Engineer: The target is putative thioredoxin-like protein 453L from Iridoviridae: MYQQKYFEKPVYYLQRNDFDDNGNLIVPELRNKKVIIMIQANYCGHCTNAKGDYYKAAKYIKELEKNGGTSYKNKVVFATIQADGDEEGEKELNQILDKIKPTFVGFPDYVLYVNGKRIEDDGPPGRNFNNIVNYVMG

The starting design is a 66-residue minibinder: QTKVERYMERIKGMSRDEQIDSAHARLFVALQARAAAGGSSSESDESLLSKAEIQELIELLQKLLQ

A model of the two together, with the target as the first chain:
Amino acid sequence: MYQQKYFEKPVYYLQRNDFDDNGNLIVPELRNKKVIIMIQANYCGHCTNAKGDYYKAAKYIKELEKNGGTSYKNKVVFATIQADGDEEGEKELNQILDKIKPTFVGFPDYVLYVNGKRIEDDGPPGRNFNNIVNYVMG
Amino acid sequence: QTKVERYMERIKGMSRDEQIDSAHARLFVALQARAAAGGSSSESDESLLSKAEIQELIELLQKLLQ
Repeated sequence: MYQQKYFEKPVYYLQRNDFDDNGNLIVPELRNKKVIIMIQANYCGHCTNAKGDYYKAAKYIKELEKNGGTSYKNKVVFATIQADGDEEGEKELNQILDKIKPTFVGFPDYVLYVNGKRIEDDGPPGRNFNNIVNYVMG
Repeated sequence: QTKVERYMERIKGMSRDEQIDSAHARLFVALQARAAAGGSSSESDESLLSKAEIQELIELLQKLLQ
């Protein structure tokens, strides 16, 4: 069986060609935005609650932006890397994962991009809805 | 210090169950990256682990599972 996708819109599934060889986001849809990325895998079943909260946060922020309720200058995009994805572009992302998250030690993990560049911070302090929302809005 | 030694320092404070999950994730990523690269060109990429480094991770995971 192939790997099913947990997320639907508005979560953007990243592929290798969304990045350059140095791990910068280059795809036009994302390179001028604030992009949070959840790094996850389907085989990591203990990540299920984190995925649920991430998806809820994505929908909440999308609805808030649609209604003009944010003061944030750039729209926020929620994206994901599925390390065990079936598509070739998803598999190839593993080749540059250390460029995208140099401190990666396991799933789930998070990284923030602003205007195509990785932000070097500790990420959200927790995986739950409130921590994710506060992190992207701060 | 090798890539695997740096990795082991990063996970040093985790519980054994967390270290097992981490080592499994790190090994999975390394094997997927190597397979996608076709094997022969991977040694020049800083994001990839060598065969010896992959073997070192396998041994780490085996010790953790004892």

Where do they meet?

Analyst: The binder's second helix lies across target Tyr43, Ala83, Asp84, Asn94, Leu97, Phe104 and Phe107. Its first helix rests on target Val105, and a long loop reaches target Gln95. These structures and all binding effects are computed predictions, not measurements.

Engineer: The first round changes binder glutamine 32 to arginine and aspartate 45 to serine. Gln32 touches target Asn94, while Asp45 has no regular partner. Is the variant predicted to bind more strongly?

Analyst: No, far more weakly. It has no reliable placement on the target, so contacts cannot explain why.

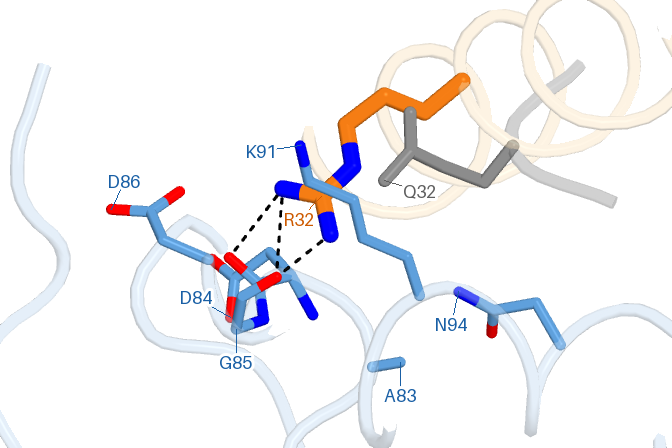
Glutamine 32 to arginine near target Asp84 and Asn94, with the old side chain gray, the new one orange and target residues blue. Throughout, dashed lines are the polar contacts of just the one model drawn; some don't hold up in repeat predictions, and the text doesn't count them.

Engineer: In which direction does glutamine 32 to arginine push binding alongside serine 47 to threonine? Binder Ser47 hydrogen-bonds to the backbone of target Gln95.

Analyst: Steeply downward in the prediction, again without a dependable pose. The starting design remains the incumbent.

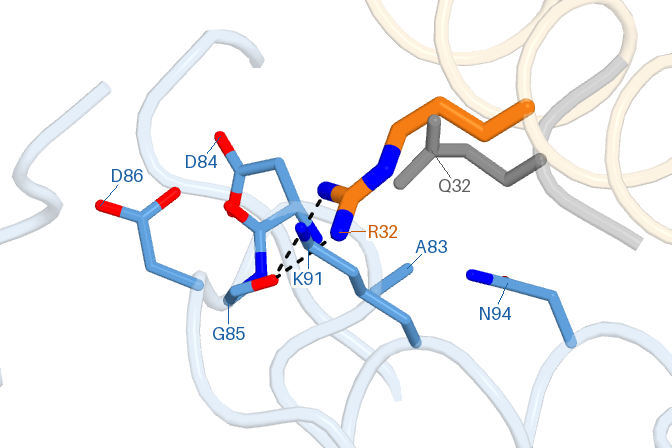
Glutamine 32 to arginine beside target Ala83, Gly85 and Lys91.

Engineer: Take serine 44 to lysine, aspartate 45 to serine and serine 47 to threonine. Of these loop residues, only Ser47 steadily holds the target. Does the target get a stronger partner?

Analyst: Yes, a stronger predicted partner, and the new incumbent. Lys44's backbone bonds to target Lys99, and Ser45 to target Asp98. Thr47 bonds to target Asp98 and the backbone of Asn94 and Gln95. Better loop anchoring seems to outweigh losing binder Arg26's salt bridge to target Asp98.

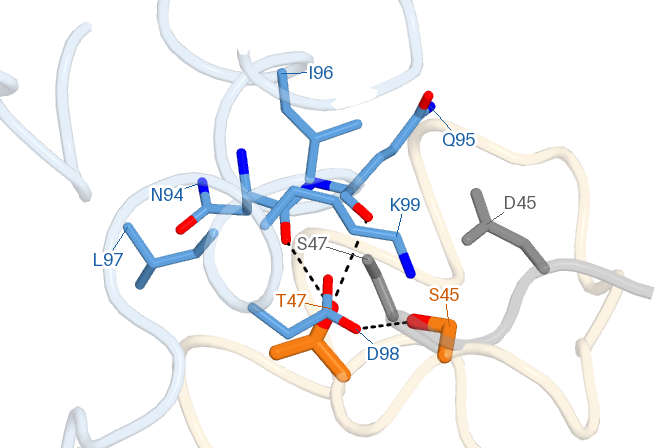
Serine 47 to threonine and aspartate 45 to serine along target Asn94 through Lys99.

Engineer: On the second helix, Arg26 now just grazes target Phe104, and Gln32 still meets target Asn94. Does arginine 26 to lysine with glutamine 32 to arginine bind more tightly?

Analyst: Yes, more tightly as modelled, and both swaps carry forward. Lys26 forms a salt bridge with target Asp98. Arg32 bonds to the target backbone at Ala83, Asp84 and Gly85, despite the positive target Lys91 nearby. Given the earlier rounds, arginine's value here probably depends on the revised loop, Lys26 or both.

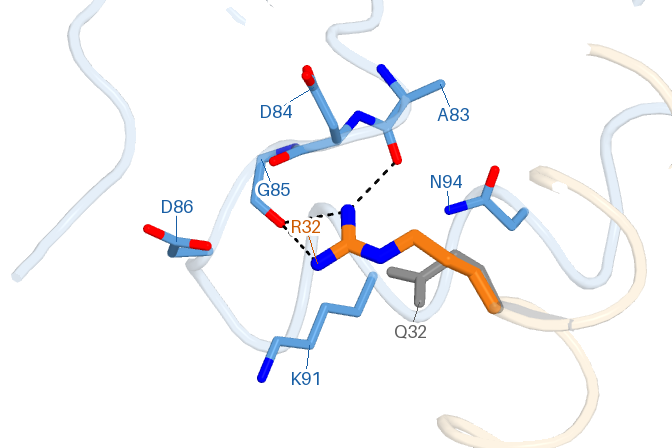
Glutamine 32 to arginine by target Ala83, Asp84, Gly85 and Lys91.

Engineer: Identify the impact of serine 22 to arginine, valine 29 to phenylalanine and arginine 32 to glutamate. On the same helix as Arg32, Ser22 bonds to target Val105's backbone, and Val29 nestles against target Asn94, Leu97 and Phe104.

Analyst: Predicted binding strength decreases sharply, leaving no trustworthy pose. Phenylalanine may be too bulky, and glutamate cannot donate arginine's hydrogen bonds, but no swap is isolated.

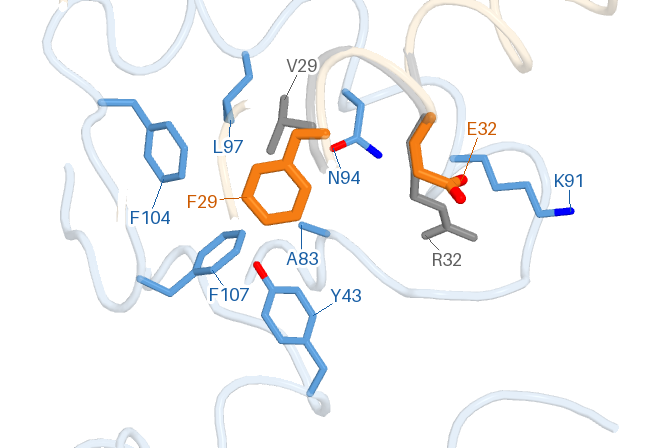
Valine 29 to phenylalanine and arginine 32 to glutamate, overlaid on the earlier pose near target Ala83, Leu97 and Phe104.

Engineer: Consider methionine 8 to arginine in the first helix and serine 41 to proline in the loop. Neither old residue has a lasting target contact. Is this variant predicted to bind more strongly?

Analyst: Yes, it appears to, and it becomes the incumbent. Neither new residue engages the target, but the backbones of binder Ala33 and Ala37 gain bonds to target Gln95, and that of Glu46 to target Asp98. The effect looks indirect, perhaps through proline stiffening the loop.

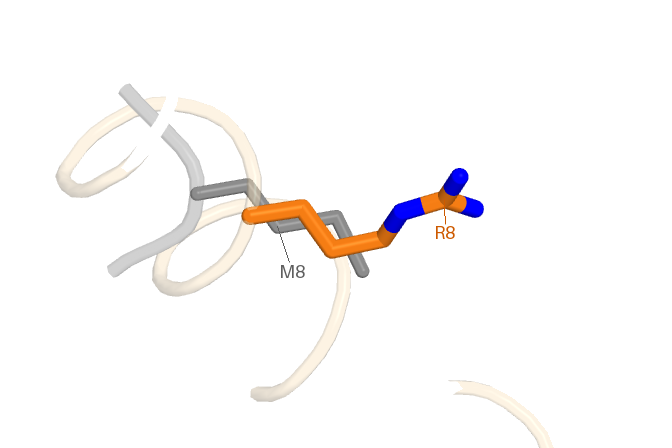
Methionine 8 to arginine, with no target residue close enough to draw.

Engineer: Which way do alanine 25 to lysine and glutamate 46 to alanine push binding? Ala25, in the second helix, rests on target Phe107, while Glu46 holds target Asp98.

Analyst: Far downward, as computed. Lys25 reaches target Gly106 and bonds to Phe107's backbone, but Ala46 lets go of the target and other loop bonds vanish. Crowding at 25 or a looser loop could be responsible.

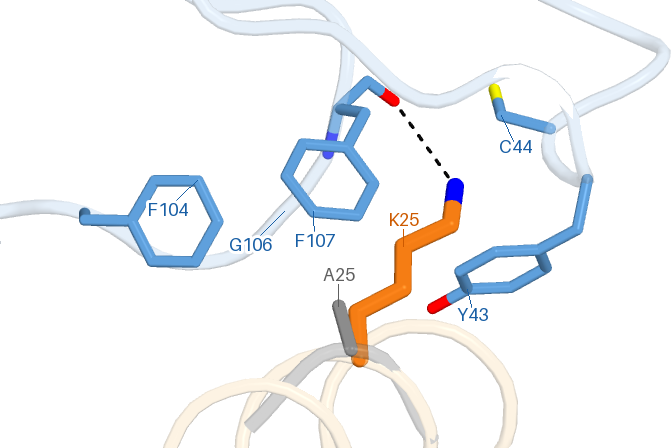
Alanine 25 to lysine near target Gly106 and Phe107.

Engineer: Do alanine 25 to tyrosine, alanine 36 to arginine and glycine 38 to threonine make a stronger partner? In the loop, Ala36 contacts target Lys91, Glu92 and Gln95, and Gly38 brushes that glutamine.

Analyst: No, a much weaker one is predicted, with no settled placement. Three small residues grow at once, plausibly preventing a close approach.

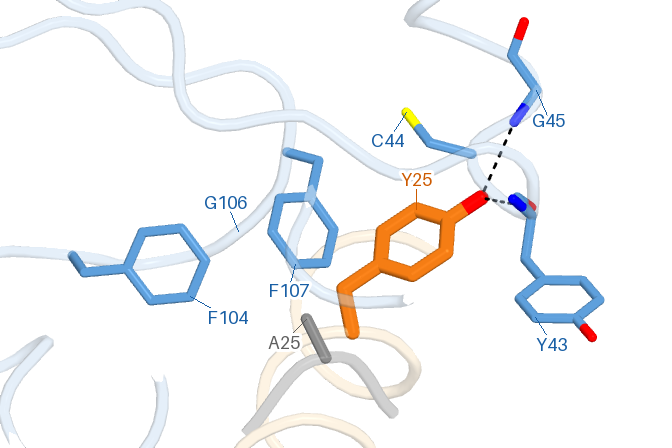
Alanine 25 to tyrosine beside target Tyr43 and Phe107.

Engineer: Does serine 22 to leucine with leucine 48 to serine bind more tightly? Ser22 has its bond to target Val105, and loop residue Leu48 leans on target Gln95.

Analyst: No, far less tightly in the model. Leu22 touches target Val105 and Gly106 but has no hydroxyl to keep the bond, and Ser48 hardly reaches target Gln95. Either loss could matter.

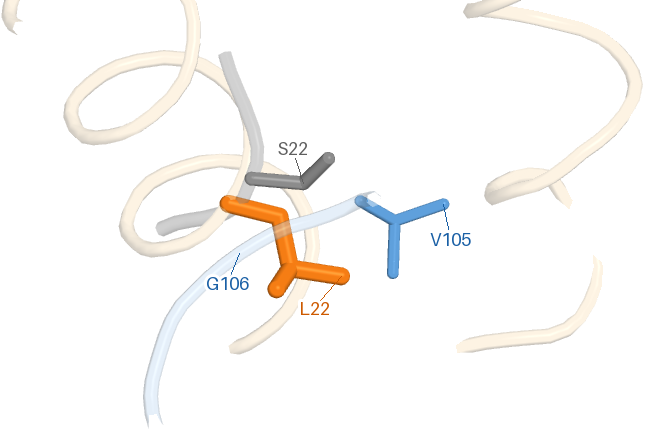
Serine 22 to leucine against target Val105 and Gly106.

Engineer: What is the impact of arginine 10 to isoleucine and arginine 32 to tyrosine? First-helix Arg10 lies on target Val105. Arg32 bonds to target Ala83 and Gly85 and touches Asp84, Lys91 and Asn94.

Analyst: Expected binding strength decreases greatly. Ile10 only skims target Val105. Tyr32 still touches target Asp84 and Asn94 but makes no backbone bonds, suggesting that packing alone is insufficient there.

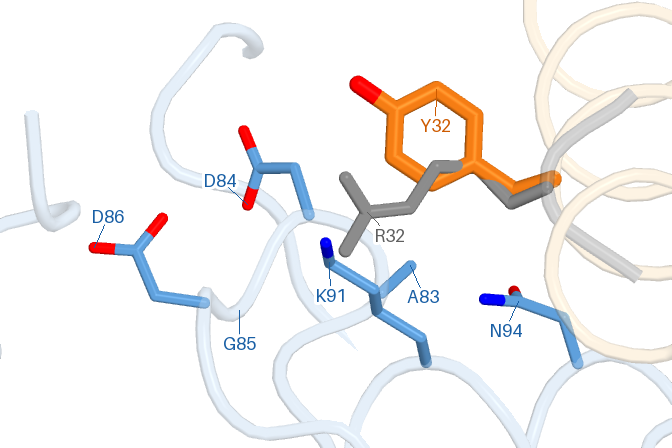
Arginine 32 to tyrosine near target Asp84 and Asn94.

Engineer: Next are valine 29 to methionine, over target Leu97 and Phe104, and glutamate 46 to aspartate, at target Asp98. Is stronger binding predicted?

Analyst: No, it appears much weaker. Met29 additionally reaches target Ala83 and Phe107, but the shorter Asp46 almost loses target Asp98, and binder Ala33 loses its bond to target Gln95. Methionine may wedge the helix outward, though either swap could be responsible.

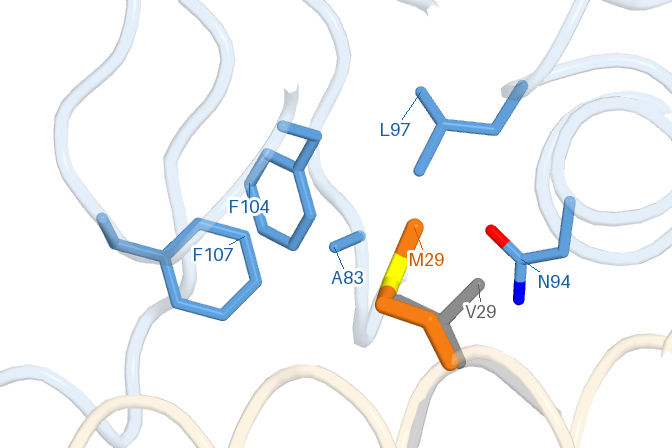
Valine 29 to methionine among target Leu97, Phe104 and Phe107.

Engineer: Where do aspartate 21 to glutamine and histidine 24 to phenylalanine push binding? In the second helix, Asp21 grazes target His46, and His24 rests against target Tyr43.

Analyst: Downward, in the prediction. Both new residues keep those contacts, so nothing local explains it, although distant bonds to target Gln95 and Asp98 disappear.

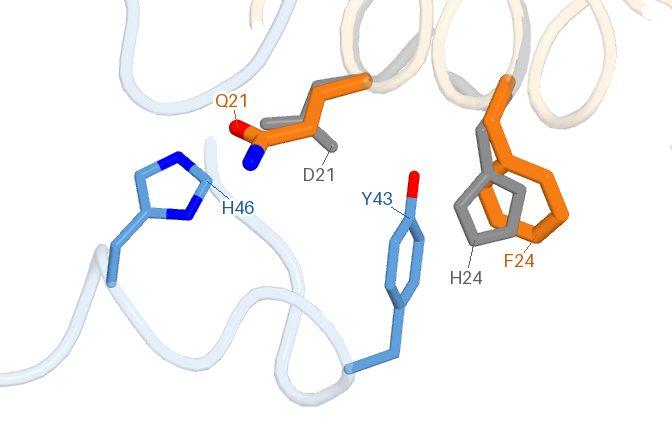
Histidine 24 to phenylalanine and aspartate 21 to glutamine by target Tyr43 and His46.

Engineer: Does reverting serine 45 to aspartate and threonine 47 to serine give a stronger partner? Ser45 now only brushes target Gln95 and Asp98, while Thr47 holds target Asn94, Gln95 and Asp98.

Analyst: No, a weaker one as modelled. Asp45 has no regular contact, and Ser47 keeps only the bond to target Gln95. Threonine's methyl group may help seat the loop, and aspartate may be repelled by target Asp98.

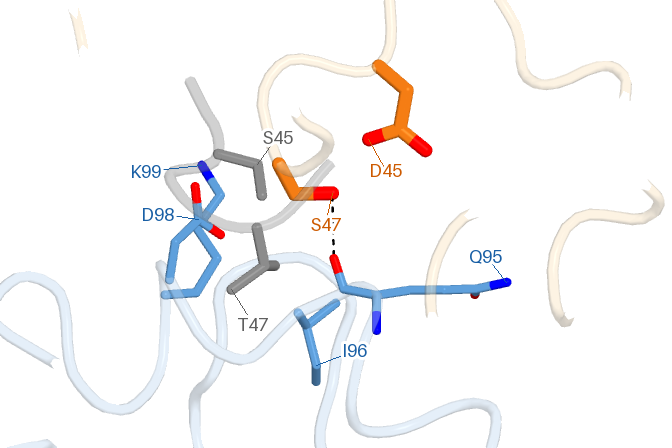
Threonine 47 to serine and serine 45 to aspartate near target Gln95 and Asp98, with the old binder overlaid on the new pose.

Engineer: Does histidine 24 to methionine with leucine 48 to valine bind more tightly? The old residues touch target Tyr43 and Gln95, respectively.

Analyst: No, less tightly by prediction. Val48 retains its contact, but Met24 scarcely meets target Tyr43, so losing histidine's packing is the likelier cause.

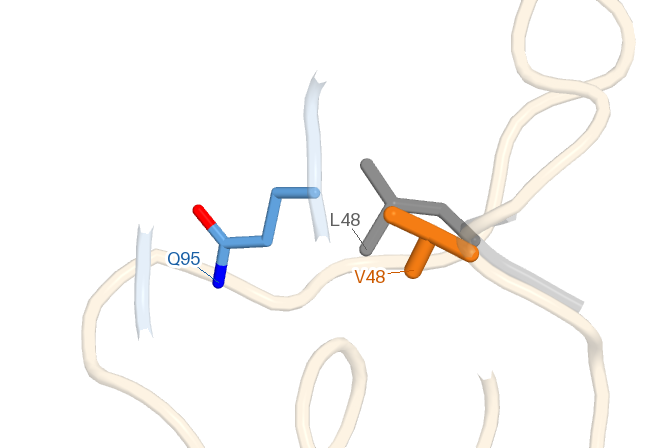
Leucine 48 to valine beside target Gln95.

Engineer: Identify the impact of those same two swaps plus threonine 47 to serine, at the position bonding to target Asn94 and Gln95.

Analyst: Computed binding strength decreases relative to the incumbent. Ser47 bonds to target Asp98's backbone instead, and binder Ala36 and Ala37 lose their bonds to target Gln95. The loop seems to shift, while Met24 again makes little contact.

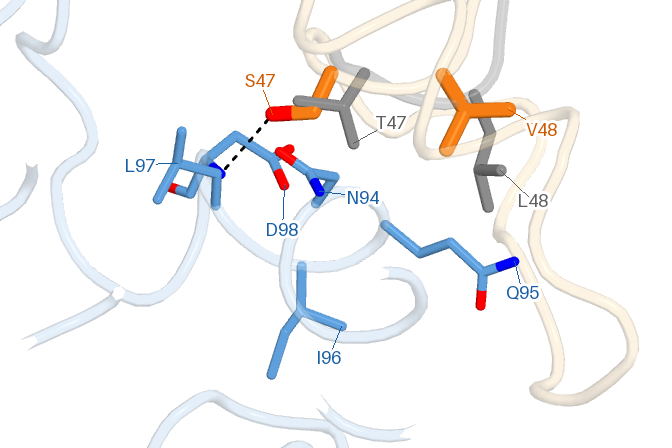
Threonine 47 to serine and leucine 48 to valine along target Asn94 through Asp98.

Engineer: Take alanine 25 to phenylalanine, at target Phe107, and arginine 32 to leucine, at target Ala83 and Gly85. Is this predicted to bind more strongly?

Analyst: No, it appears far weaker. Phe25 spreads over target Tyr43, Cys44, His46, Gly106 and Phe107, while Leu32 packs without hydrogen bonds. The extra contact apparently cannot offset lost polar bonds or a displaced helix.

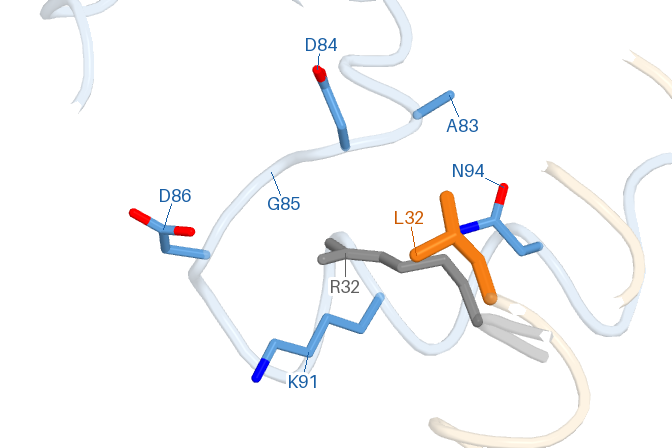
Arginine 32 to leucine near target Ala83, Asp84 and Asn94.

Engineer: In which direction do alanine 25 to threonine and alanine 37 to glycine push binding? Ala25 meets target Phe107, and Ala37's backbone bonds to target Glu88 and Gln95.

Analyst: Sharply downward, as modelled. Thr25 adds contact with target Phe104 and Gly106, but binder Val29 loses that phenylalanine, and Gly37 keeps only target Gln95. Even modest bulk at 25 may disturb packing, and glycine may loosen the loop.

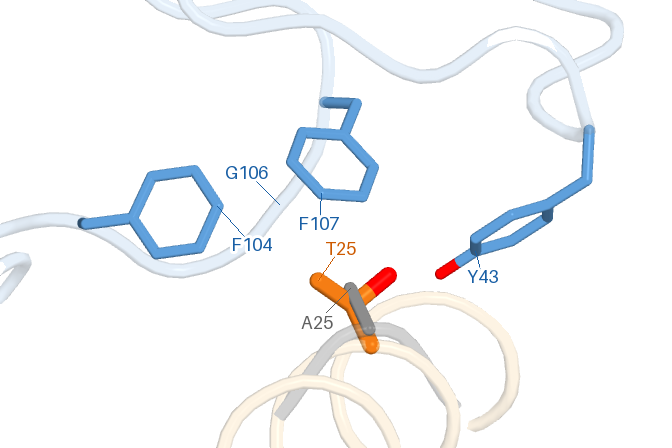
Alanine 25 to threonine among target Phe104, Gly106 and Phe107.

Engineer: Do phenylalanine 28 to methionine and alanine 33 to leucine make a stronger partner? On the second helix, Phe28 covers target Tyr43 and Asp84, and Ala33 sits against target Asn94 and Gln95.

Analyst: No, a far weaker predicted one, with no reliable pose to interpret. Losing the ring or crowding alanine's spot might explain it.

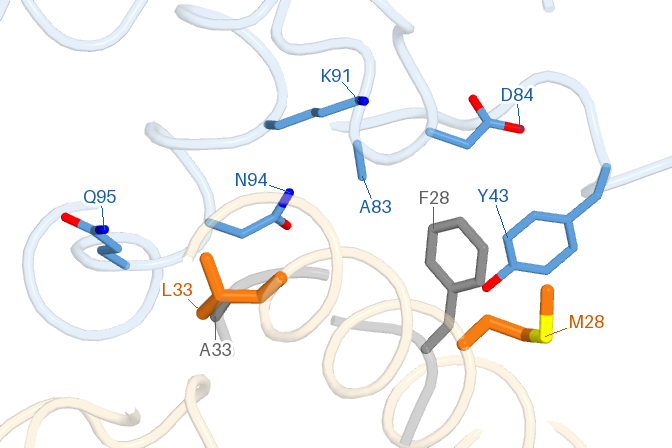
Phenylalanine 28 to methionine and alanine 33 to leucine near target Tyr43, Asp84, Asn94 and Gln95.

Engineer: Which design is best overall?

Analyst: The incumbent from the sixth round, carrying Arg8, Lys26, Arg32, Pro41, Lys44, Ser45 and Thr47, is predicted to bind far better than the start: QTKVERYRERIKGMSRDEQIDSAHAKLFVALRARAAAGGSPSEKSETLLSKAEIQELIELLQKLLQ

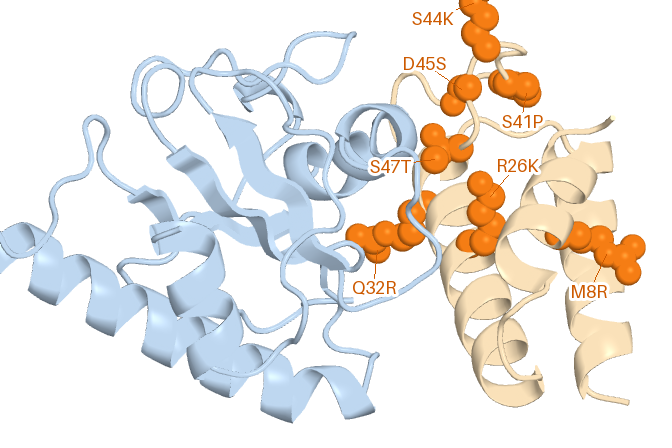
The final complex, with the target pale blue, the binder pale orange and changed side chains as orange spheres.

Engineer: What does this target want from a binder?

Analyst: The predictions favor a close-fitting helix with compact residues: Ala25 on target Phe107, Val29 on target Leu97 and Phe104, and Ala33 on target Asn94 and Gln95. Around these, they favor the rings of His24 and Phe28 on target Tyr43, and hydrogen bonds from Ser22 and Arg32 to the target backbone. Binder Arg10, Ile11 and Met14 cover target Val105. The loop anchors along target Asn94, Gln95 and Asp98 through Thr47, Leu48 and the backbones of Ala36, Ala37 and Glu46.

They disfavor bulk at binder positions 25, 29 and 33, giving up the hydrogen bonds at 22 or 32, and trimming the loop's anchors. Every round combines swaps, so these individual preferences remain inferences.